Biochemist: The target is RNA 2',3'-cyclic phosphodiesterase from Syntrophomonas: MRTFLAISVPDEVRMLAQETKEKIAAARVNIKWVEYENYHLTVKFLGDVTDEKVQQIRKLMQTVGDNCPAFQLRINGLGFFPNRFRPRIIWLGMGGELDKAQFLGNRVDNYLYELGFEPEKQHRFHLTLGRIRCDIDTAKTLERAAASKMNPISFTVDEFYLMESILRPEGPVYKRIDSFKLNG

The starting antibody Fv, numbered sequentially along each chain, is: VH: EVQLVESGGGVVQPGGSLRLSCVASGFTVSSYEMNWVRQAPGKGLEWVAFVSSGSGFKYYAESVRGRFTISRDDSKNTVFLQMDSLRPEDTAIYYCAKGPDPKESPRYSLLLDHWGQGTLVTVSS VL: QSALTQPASVSGSPGQSITISCTGTSSDVGRLHFVSWYRQHPGEAPKAIIFDVSKRPSGISNRFSGSKFGNTASLTISGLQAEDEADYYCAALGPKILLLFGGGTKVTVL

Predicted complex (target, then binder):
Amino acid sequence: MRTFLAISVPDEVRMLAQETKEKIAAARVNIKWVEYENYHLTVKFLGDVTDEKVQQIRKLMQTVGDNCPAFQLRINGLGFFPNRFRPRIIWLGMGGELDKAQFLGNRVDNYLYELGFEPEKQHRFHLTLGRIRCDIDTAKTLERAAASKMNPISFTVDEFYLMESILRPEGPVYKRIDSFKLNG
Amino acid sequence: EVQLVESGGGVVQPGGSLRLSCVASGFTVSSYEMNWVRQAPGKGLEWVAFVSSGSGFKYYAESVRGRFTISRDDSKNTVFLQMDSLRPEDTAIYYCAKGPDPKESPRYSLLLDHWGQGTLVTVSS
Amino acid sequence: QSALTQPASVSGSPGQSITISCTGTSSDVGRLHFVSWYRQHPGEAPKAIIFDVSKRPSGISNRFSGSKFGNTASLTISGLQAEDEADYYCAALGPKILLLFGGGTKVTVL
Repeated sequence: MRTFLAISVPDEVRMLAQETKEKIAAARVNIKWVEYENYHLTVKFLGDVTDEKVQQIRKLMQTVGDNCPAFQLRINGLGFFPNRFRPRIIWLGMGGELDKAQFLGNRVDNYLYELGFEPEKQHRFHLTLGRIRCDIDTAKTLERAAASKMNPISFTVDEFYLMESILRPEGPVYKRIDSFKLNG
Repeated sequence: EVQLVESGGGVVQPGGSLRLSCVASGFTVSSYEMNWVRQAPGKGLEWVAFVSSGSGFKYYAESVRGRFTISRDDSKNTVFLQMDSLRPEDTAIYYCAKGPDPKESPRYSLLLDHWGQGTLVTVSS
Repeated sequence: QSALTQPASVSGSPGQSITISCTGTSSDVGRLHFVSWYRQHPGEAPKAIIFDVSKRPSGISNRFSGSKFGNTASLTISGLQAEDEADYYCAALGPKILLLFGGGTKVTVL
């Protein structure tokens, strides 16, 4: 099954994402938008794993959750991957207790290495809004369309999830396999 | 240029208290994980506590949990270890040690890249 | 008792190579990929000499090398010199995501 580790976001963050989408959609740039129910912060992509490996991941991530602290994140504005010149992904950045978020990512990498998962050079948390289908310089247009001040929303991260990704013709469906409370 | 200087060690009776200080220079303590590691006379190294960069969350070895408190004063660039309910087995040299610099090692590394010279704590009657 | 086992002592003659082992349990195998090694001369603070199994901090001689096979990490000192006489400690991620040191190895140069 195709899997990843993720942090869920609360409804007020999902609502901000939808409001931002609606402002940007007025610019008429061709964007494949992430669905409201699919908003998340990716911790680590795991790819296709066997059911046996899923059980090993769950056990290791329980240990990680038991020993990592909960933390606060804050929405930190609009960004683009790979860059602002030819953007392909539009996202909301994260601020706040990024040291705790990075600590979680590092311990996930440390524990998953024994199952053959390579550590990330850096864990950058972002909320993907959509994928841009135009290859023309659009970042300025999108920023202008979103130019009203974002209200800085803070939220608590007190658990993370093992997710299954199921690709369907109408888009991906994400199912929660397990959850891990941050009890450290 | 990075330097860590511990102070505040001494002789105390069991049940007593001490506060250790670690003054840093050449780097900002709030930007790195900071650790206390101790070494009992003639024995090996034992990790004691750490405080994270930024938010300053804290962890303790089970042997000291509930008795020791690590803290950080960013305005003084100093890390502290408050030691309460001291026991004879807490007798050790206490070292302050810095976590890795991202420019020189990956963020996932478990490296203590700089150490102070230590301060001796003796708990005896 | 440490979950990371080192020999109490290792000795060698000047110019020889010696190896210090650091053995974890089978549950520590992946976490030993992040092992670090520290040298401590008598009366001095420890100094990092190896991290992430085999990487050297700036200023550490290439006479120091590290490796890992299974649940055993190894520090090798080639071209042994008198100043290599010291105590050596491995450290790795313990079962509760906290740093764990080995018991230490005294290296004697004959």

Structural biologist: All structures and binding outcomes here are computed, with no affinity measurements behind them.

Biochemist: The first trial changes light-chain Gly94 to Leu and Lys96 to Met, in CDR-L3. The glycine's backbone hydrogen-bonds to target Tyr111, and the lysine grazes target Asn67 and Tyr111. Would the binder hold on more firmly?

Structural biologist: No, predicted binding is far weaker, and no reliable pose emerges. The loop may need glycine's flexibility, though either replacement could be responsible.

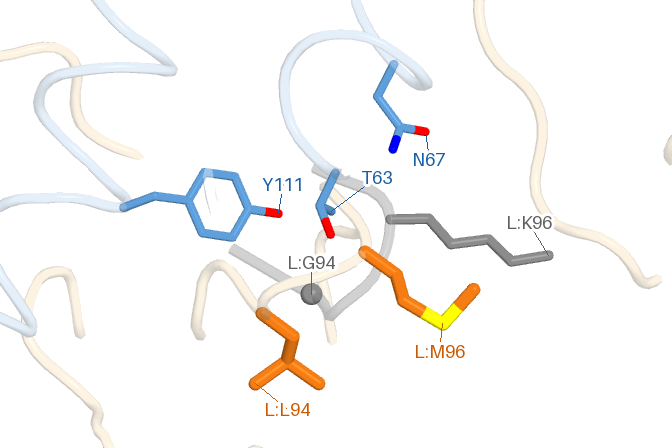
Light-chain Gly94 to Leu and Lys96 to Met near target Thr63, Asn67 and Tyr111, with old side chains gray, new ones orange and target residues blue. Here and below, any dashes link polar atoms that lie close in one sampled model; only those that persist from model to model count as bonds in the text.

Biochemist: Tell me if heavy-chain Glu33 to Lys with Tyr108 to Asp compromises binding. The glutamate brushes target Phe103, while the tyrosine rests on target Pro119 and hydrogen-bonds through its backbone to target Asn110.

Structural biologist: Yes, predicted binding falls. Neither new residue keeps a lasting contact. Losing the ring against proline, or reversing a charge, may explain it.

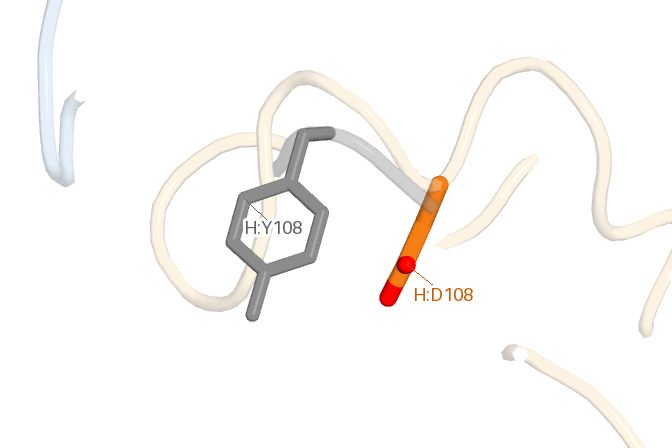
Heavy-chain Tyr108 to Asp, with the old binder overlaid on the new pose.

Biochemist: Heavy-chain Gly54, in CDR-H2, skims target Asp99, and heavy-chain Gly99 has no stable contact. Following Gly54 to Tyr and Gly99 to Gln, how does the binder compare?

Structural biologist: It is predicted to bind better and becomes the best design so far. Tyr54 packs against target Asp99, while Gln99 makes no steady contact. The pose shifts: heavy-chain Pro102 and Pro106 meet target Asn106, and heavy-chain Lys103 meets target Gln102, though heavy-chain Tyr108 loses its contacts. The ring may add useful surface, or the glutamine may reshape CDR-H3.

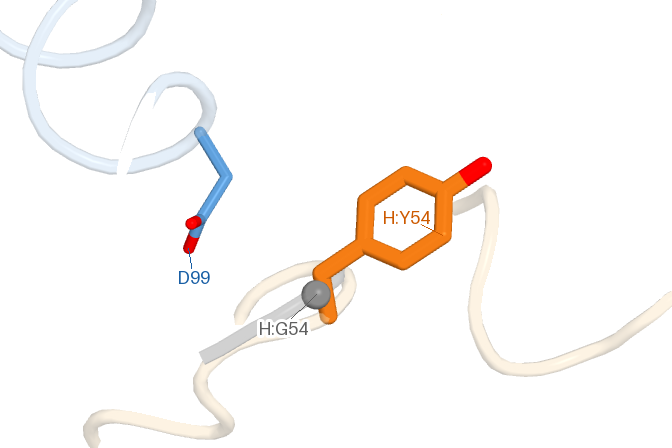
Heavy-chain Gly54 to Tyr beside target Asp99.

Biochemist: On that design, would heavy-chain Lys103 to Ala with light-chain Pro95 to Ser tighten the hold? The lysine lies against target Gln102, and the proline grazes target Thr63, Asn67 and Tyr111.

Structural biologist: No, the modelled hold is much weaker. Alanine hardly reaches Gln102, and serine only brushes Thr63 and Tyr111. Lost packing or a floppier CDR-L3 could be the cause.

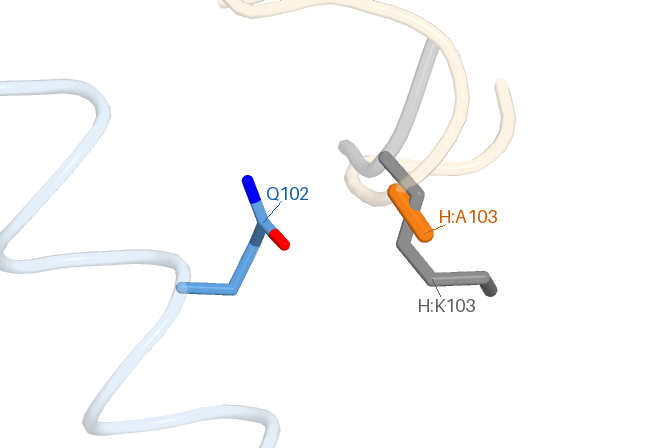
Heavy-chain Lys103 to Ala beside target Gln102.

Biochemist: Does binding suffer if that same heavy-chain Lys103 to Ala accompanies light-chain Ile97 to Phe? The isoleucine packs against target Asn67, Phe103, Arg107 and Tyr111, and its backbone hydrogen-bonds to that arginine.

Structural biologist: Yes, severely, by prediction. There is no trustworthy pose, so contacts can't tell us why.

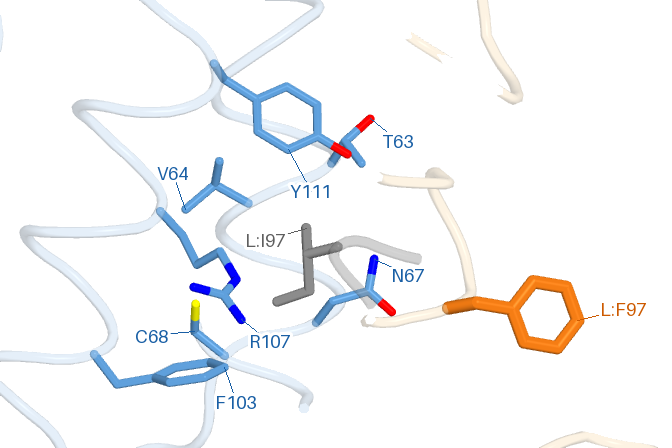
Light-chain Ile97 to Phe overlaid on the earlier pose, among target residues including Phe103, Arg107 and Tyr111.

Biochemist: How does light-chain Ile97 to Phe compare when paired with heavy-chain Tyr32 to His, at a position without regular target contact?

Structural biologist: It is predicted to bind far worse than the best design so far. His32 stays off the target. Phe97 additionally reaches target Val64 and Cys68 but drops the backbone bond, and CDR-H3 loses target Gln102 and Asn106. Those losses may outweigh the extra packing.

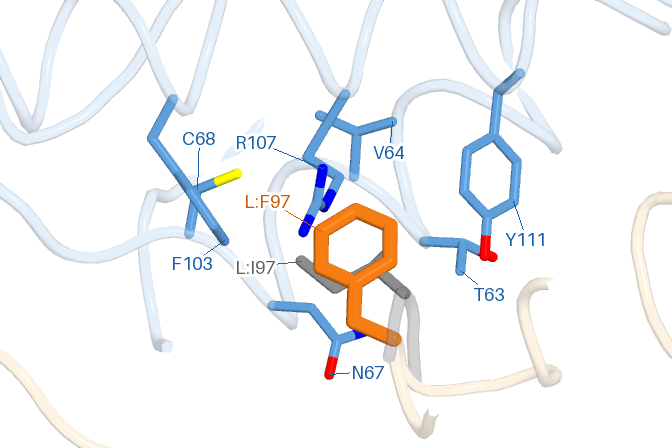
Light-chain Ile97 to Phe among target Thr63, Val64, Asn67, Cys68, Phe103, Arg107 and Tyr111.

Biochemist: Heavy-chain Phe57 sits against target Pro69, Lys100 and Phe103, and light-chain Phe34 against target Asn110 and Tyr113. Would Phe57 to Trp with Phe34 to Tyr give a firmer grip?

Structural biologist: No, a far looser one is predicted. Both rings keep their partners, but heavy-chain Tyr59 loses target Asn67 and Phe103, and heavy-chain Pro102 loses its bond to target Asn106. The added bulk may displace neighbors.

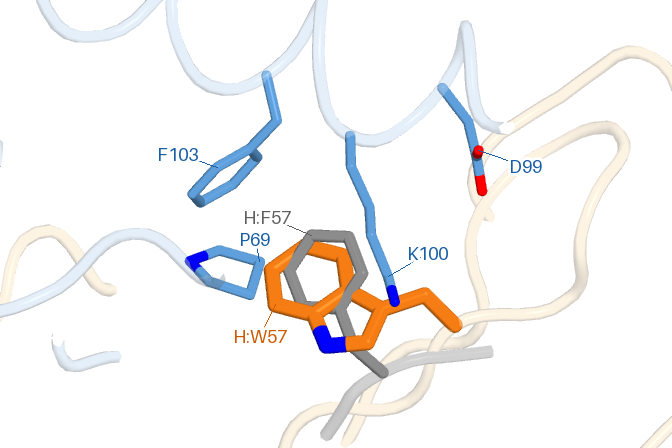
Heavy-chain Phe57 to Trp near target Pro69, Asp99, Lys100 and Phe103.

Biochemist: Tell me if heavy-chain Arg107 to Tyr with light-chain Lys96 to Gln harms binding. The arginine forms a salt bridge with target Glu118 and packs against target Tyr113 and Pro119; the lysine just brushes target Asn67.

Structural biologist: Yes, computed binding drops sharply. Gln96 still brushes Asn67, but the tyrosine keeps only Pro119, and CDR-H3 again loses target Gln102 and Asn106. A neutral ring can't supply the charge pair, which may matter in this pose.

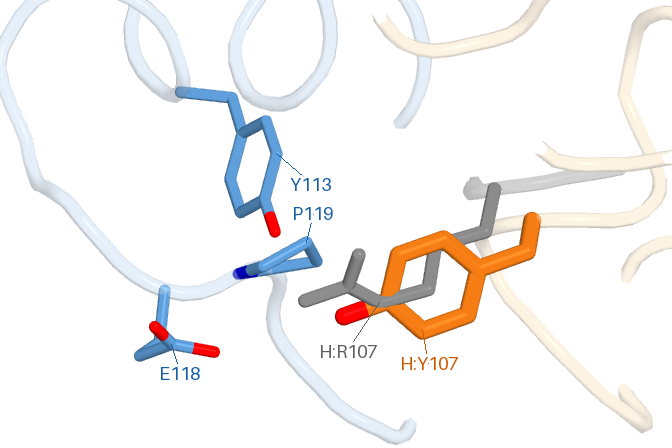
Heavy-chain Arg107 to Tyr near target Tyr113, Glu118 and Pro119.

Biochemist: How does the binder fare if that heavy-chain Arg107 goes to Val, and heavy-chain Glu33, still grazing target Phe103, goes to Ala?

Structural biologist: Far worse, the prediction says. Neither short side chain holds a contact, and other CDR-H3 contacts disappear. Both arginine replacements suggest that its reach and charge help here, although neither comes alone.

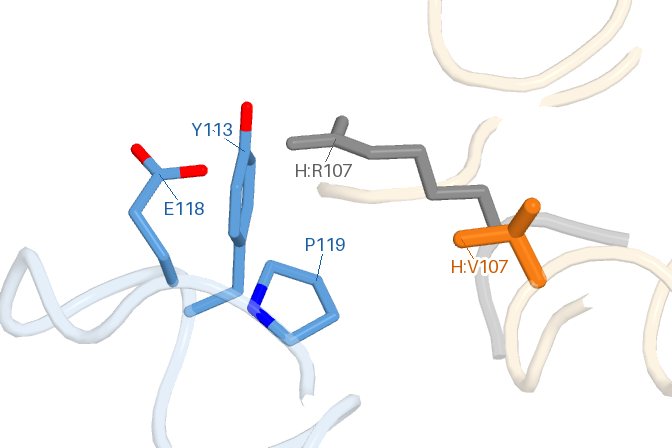
Heavy-chain Arg107 to Val near target Tyr113, Glu118 and Pro119.

Biochemist: Would light-chain Ile97 to Phe with light-chain Leu99 to Trp hold more firmly? The isoleucine has the contacts described earlier, and the leucine has no steady ones.

Structural biologist: Yes, predicted binding improves, making this the best design so far. Phe97 nestles among target Thr63, Val64, Asn67, Cys68, Phe103, Arg107 and Tyr111. The pose shifts, and heavy-chain Glu33 gains packing with target Phe103 and a salt bridge to target Arg107, while heavy-chain Tyr59 loses its bond to target Asn67. Trp99 makes no lasting target contact. Since Phe97 fares badly in its other pairings, the tryptophan may help seat it, or those earlier partners may be harmful.

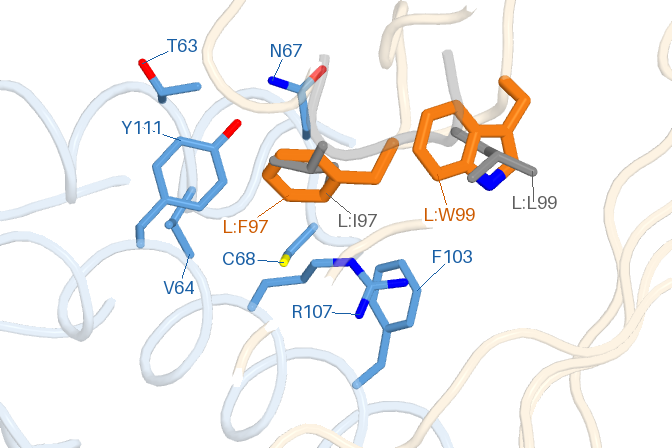
Light-chain Ile97 to Phe and Leu99 to Trp, with target residues including Val64, Phe103, Arg107 and Tyr111.

Biochemist: From there, is binding compromised by light-chain Phe97 to Leu, in that pocket, with heavy-chain Ser53 to Asn? The serine skims target Asp99 and Gln102.

Structural biologist: Yes, the predicted loss is large. Asn53 only grazes Asp99. Leucine regains the backbone bond to target Arg107 but loses Thr63, Val64, Cys68 and Phe103. The pose shifts and heavy-chain Glu33's salt bridge goes. Leucine probably underfills the pocket.

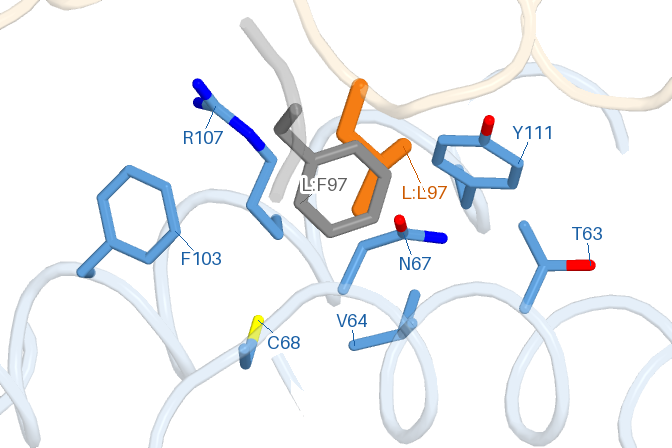
Light-chain Phe97 to Leu among target residues including Asn67, Arg107 and Tyr111.

Biochemist: How do light-chain Phe97 to His and Phe34 to Leu compare? Phe34 now lies against target Asn110 and Tyr111.

Structural biologist: Modelled binding is much poorer. In a shifted pose, Leu34 keeps only Asn110, and His97 trades its packing for a hydrogen bond to target Arg107. A smaller, polar ring seems ill suited to this partly hydrophobic pocket.

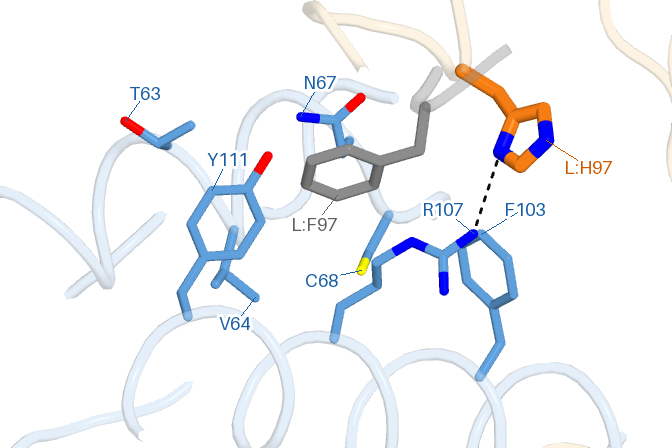
Light-chain Phe97 to His among target residues including Val64, Phe103 and Arg107.

Biochemist: Would light-chain Phe97 to Gln with heavy-chain Tyr59 to Gly strengthen the hold? That tyrosine now only brushes target Pro69.

Structural biologist: No, it is predicted to be far weaker, without a dependable pose. Removing two rings may cost both pocket filling and support for CDR-H2.

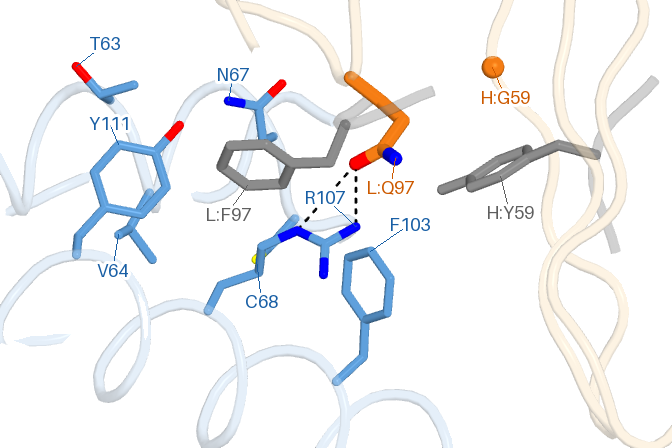
Light-chain Phe97 to Gln and heavy-chain Tyr59 to Gly, with target residues including Asn67, Phe103 and Tyr111.

Biochemist: Tell me if heavy-chain Ser109 to Gly with Leu110 to Arg weakens binding. The serine grazes target Asn110, and the leucine packs against target Arg107 and Asn110.

Structural biologist: Yes, greatly, in the prediction. Glycine loses contact, while the arginine bonds to the backbone of target Asn110 and forms a salt bridge with target Glu114. But the pose moves, and heavy-chain Gly56 and Phe57 lose their backbone bonds to target Asp99. The new charge pair apparently can't compensate.

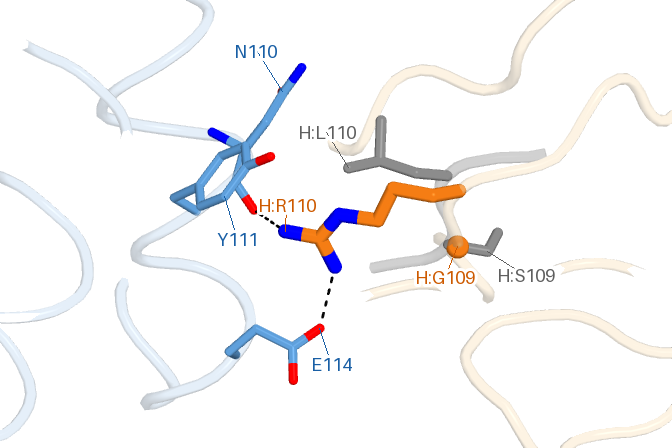
Heavy-chain Ser109 to Gly and Leu110 to Arg near target Asn110, Tyr111 and Glu114, with the old binder overlaid on the new pose.

Biochemist: Light-chain Arg31 has no steady contact, and light-chain Gly94 skims target Asn67. Following Arg31 to Lys and Gly94 to Ser, how does the binder compare?

Structural biologist: Predicted binding is far worse, with no credible pose. The slight old contacts don't explain it. As with leucine at 94, the loop may need glycine's backbone freedom.

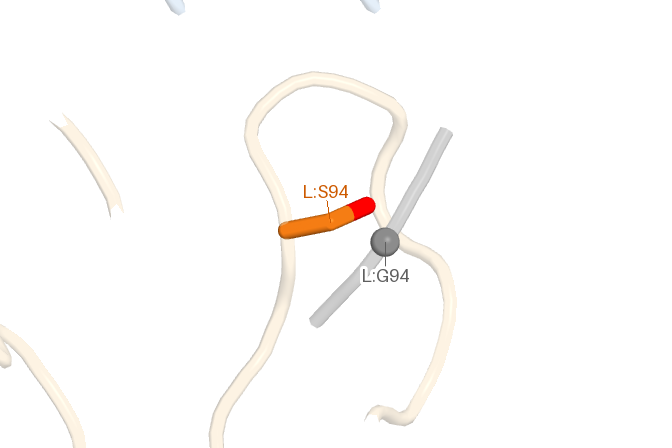
Light-chain Gly94 to Ser.

Biochemist: Would the binder grip better with light-chain Phe97 to Tyr, in the pocket, and heavy-chain Tyr59 to Gln, beside target Pro69?

Structural biologist: No, the computed grip is far weaker, and the pose is unresolved. The pocket may not accept a hydroxyl, or Tyr59 may matter more than its light contact suggests.

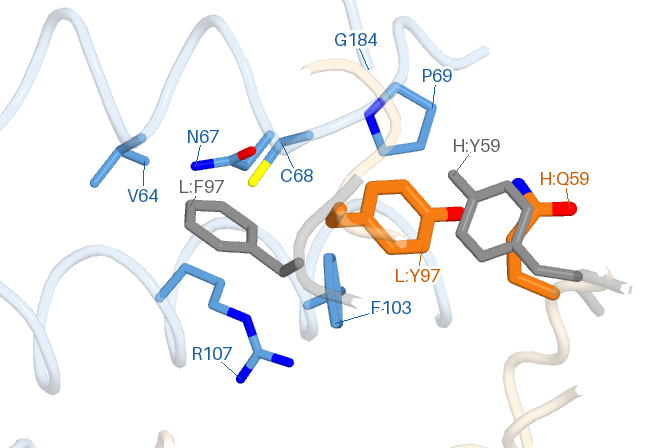
Light-chain Phe97 to Tyr and heavy-chain Tyr59 to Gln, with target residues including Asn67, Pro69 and Phe103.

Biochemist: Which design is best overall?

Structural biologist: The one carrying heavy-chain Gly54 to Tyr and Gly99 to Gln, plus light-chain Ile97 to Phe and Leu99 to Trp. It has a confidently modelled interface and is predicted to bind far better than the start: VH: EVQLVESGGGVVQPGGSLRLSCVASGFTVSSYEMNWVRQAPGKGLEWVAFVSSYSGFKYYAESVRGRFTISRDDSKNTVFLQMDSLRPEDTAIYYCAKQPDPKESPRYSLLLDHWGQGTLVTVSS VL: QSALTQPASVSGSPGQSITISCTGTSSDVGRLHFVSWYRQHPGEAPKAIIFDVSKRPSGISNRFSGSKFGNTASLTISGLQAEDEADYYCAALGPKFLWLFGGGTKVTVL

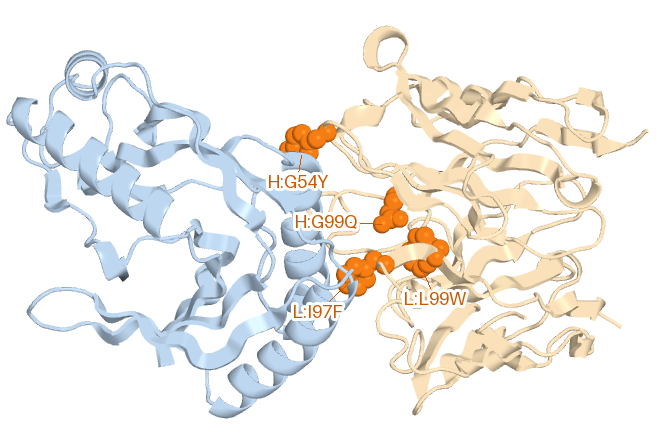
The final complex, with the target pale blue, the binder pale orange and side chains that differ from the start as orange spheres.

Biochemist: What does this target want from a binder?

Structural biologist: The predictions favor phenylalanine at light-chain 97, accompanied by Trp99, filling the pocket around target Val64, Phe103, Arg107 and Tyr111. They favor aromatic rings at heavy-chain 50 and 57 against target Phe103, heavy-chain 54 against target Asp99, heavy-chain 108 against target Tyr113 and Pro119, and light-chain 34 against target Asn110 and Tyr111. Target Arg107 pairs with the acidic heavy-chain Glu33 and packs against the hydrophobic heavy-chain Leu110, while the CDR-H2 backbone bonds to target Asp99.

They disfavor smaller or more polar residues at light-chain 97, replacing light-chain Gly94 or heavy-chain Tyr59, and gaining one contact at the expense of the surrounding fit. Every replacement comes paired, so these preferences for single positions remain inferences.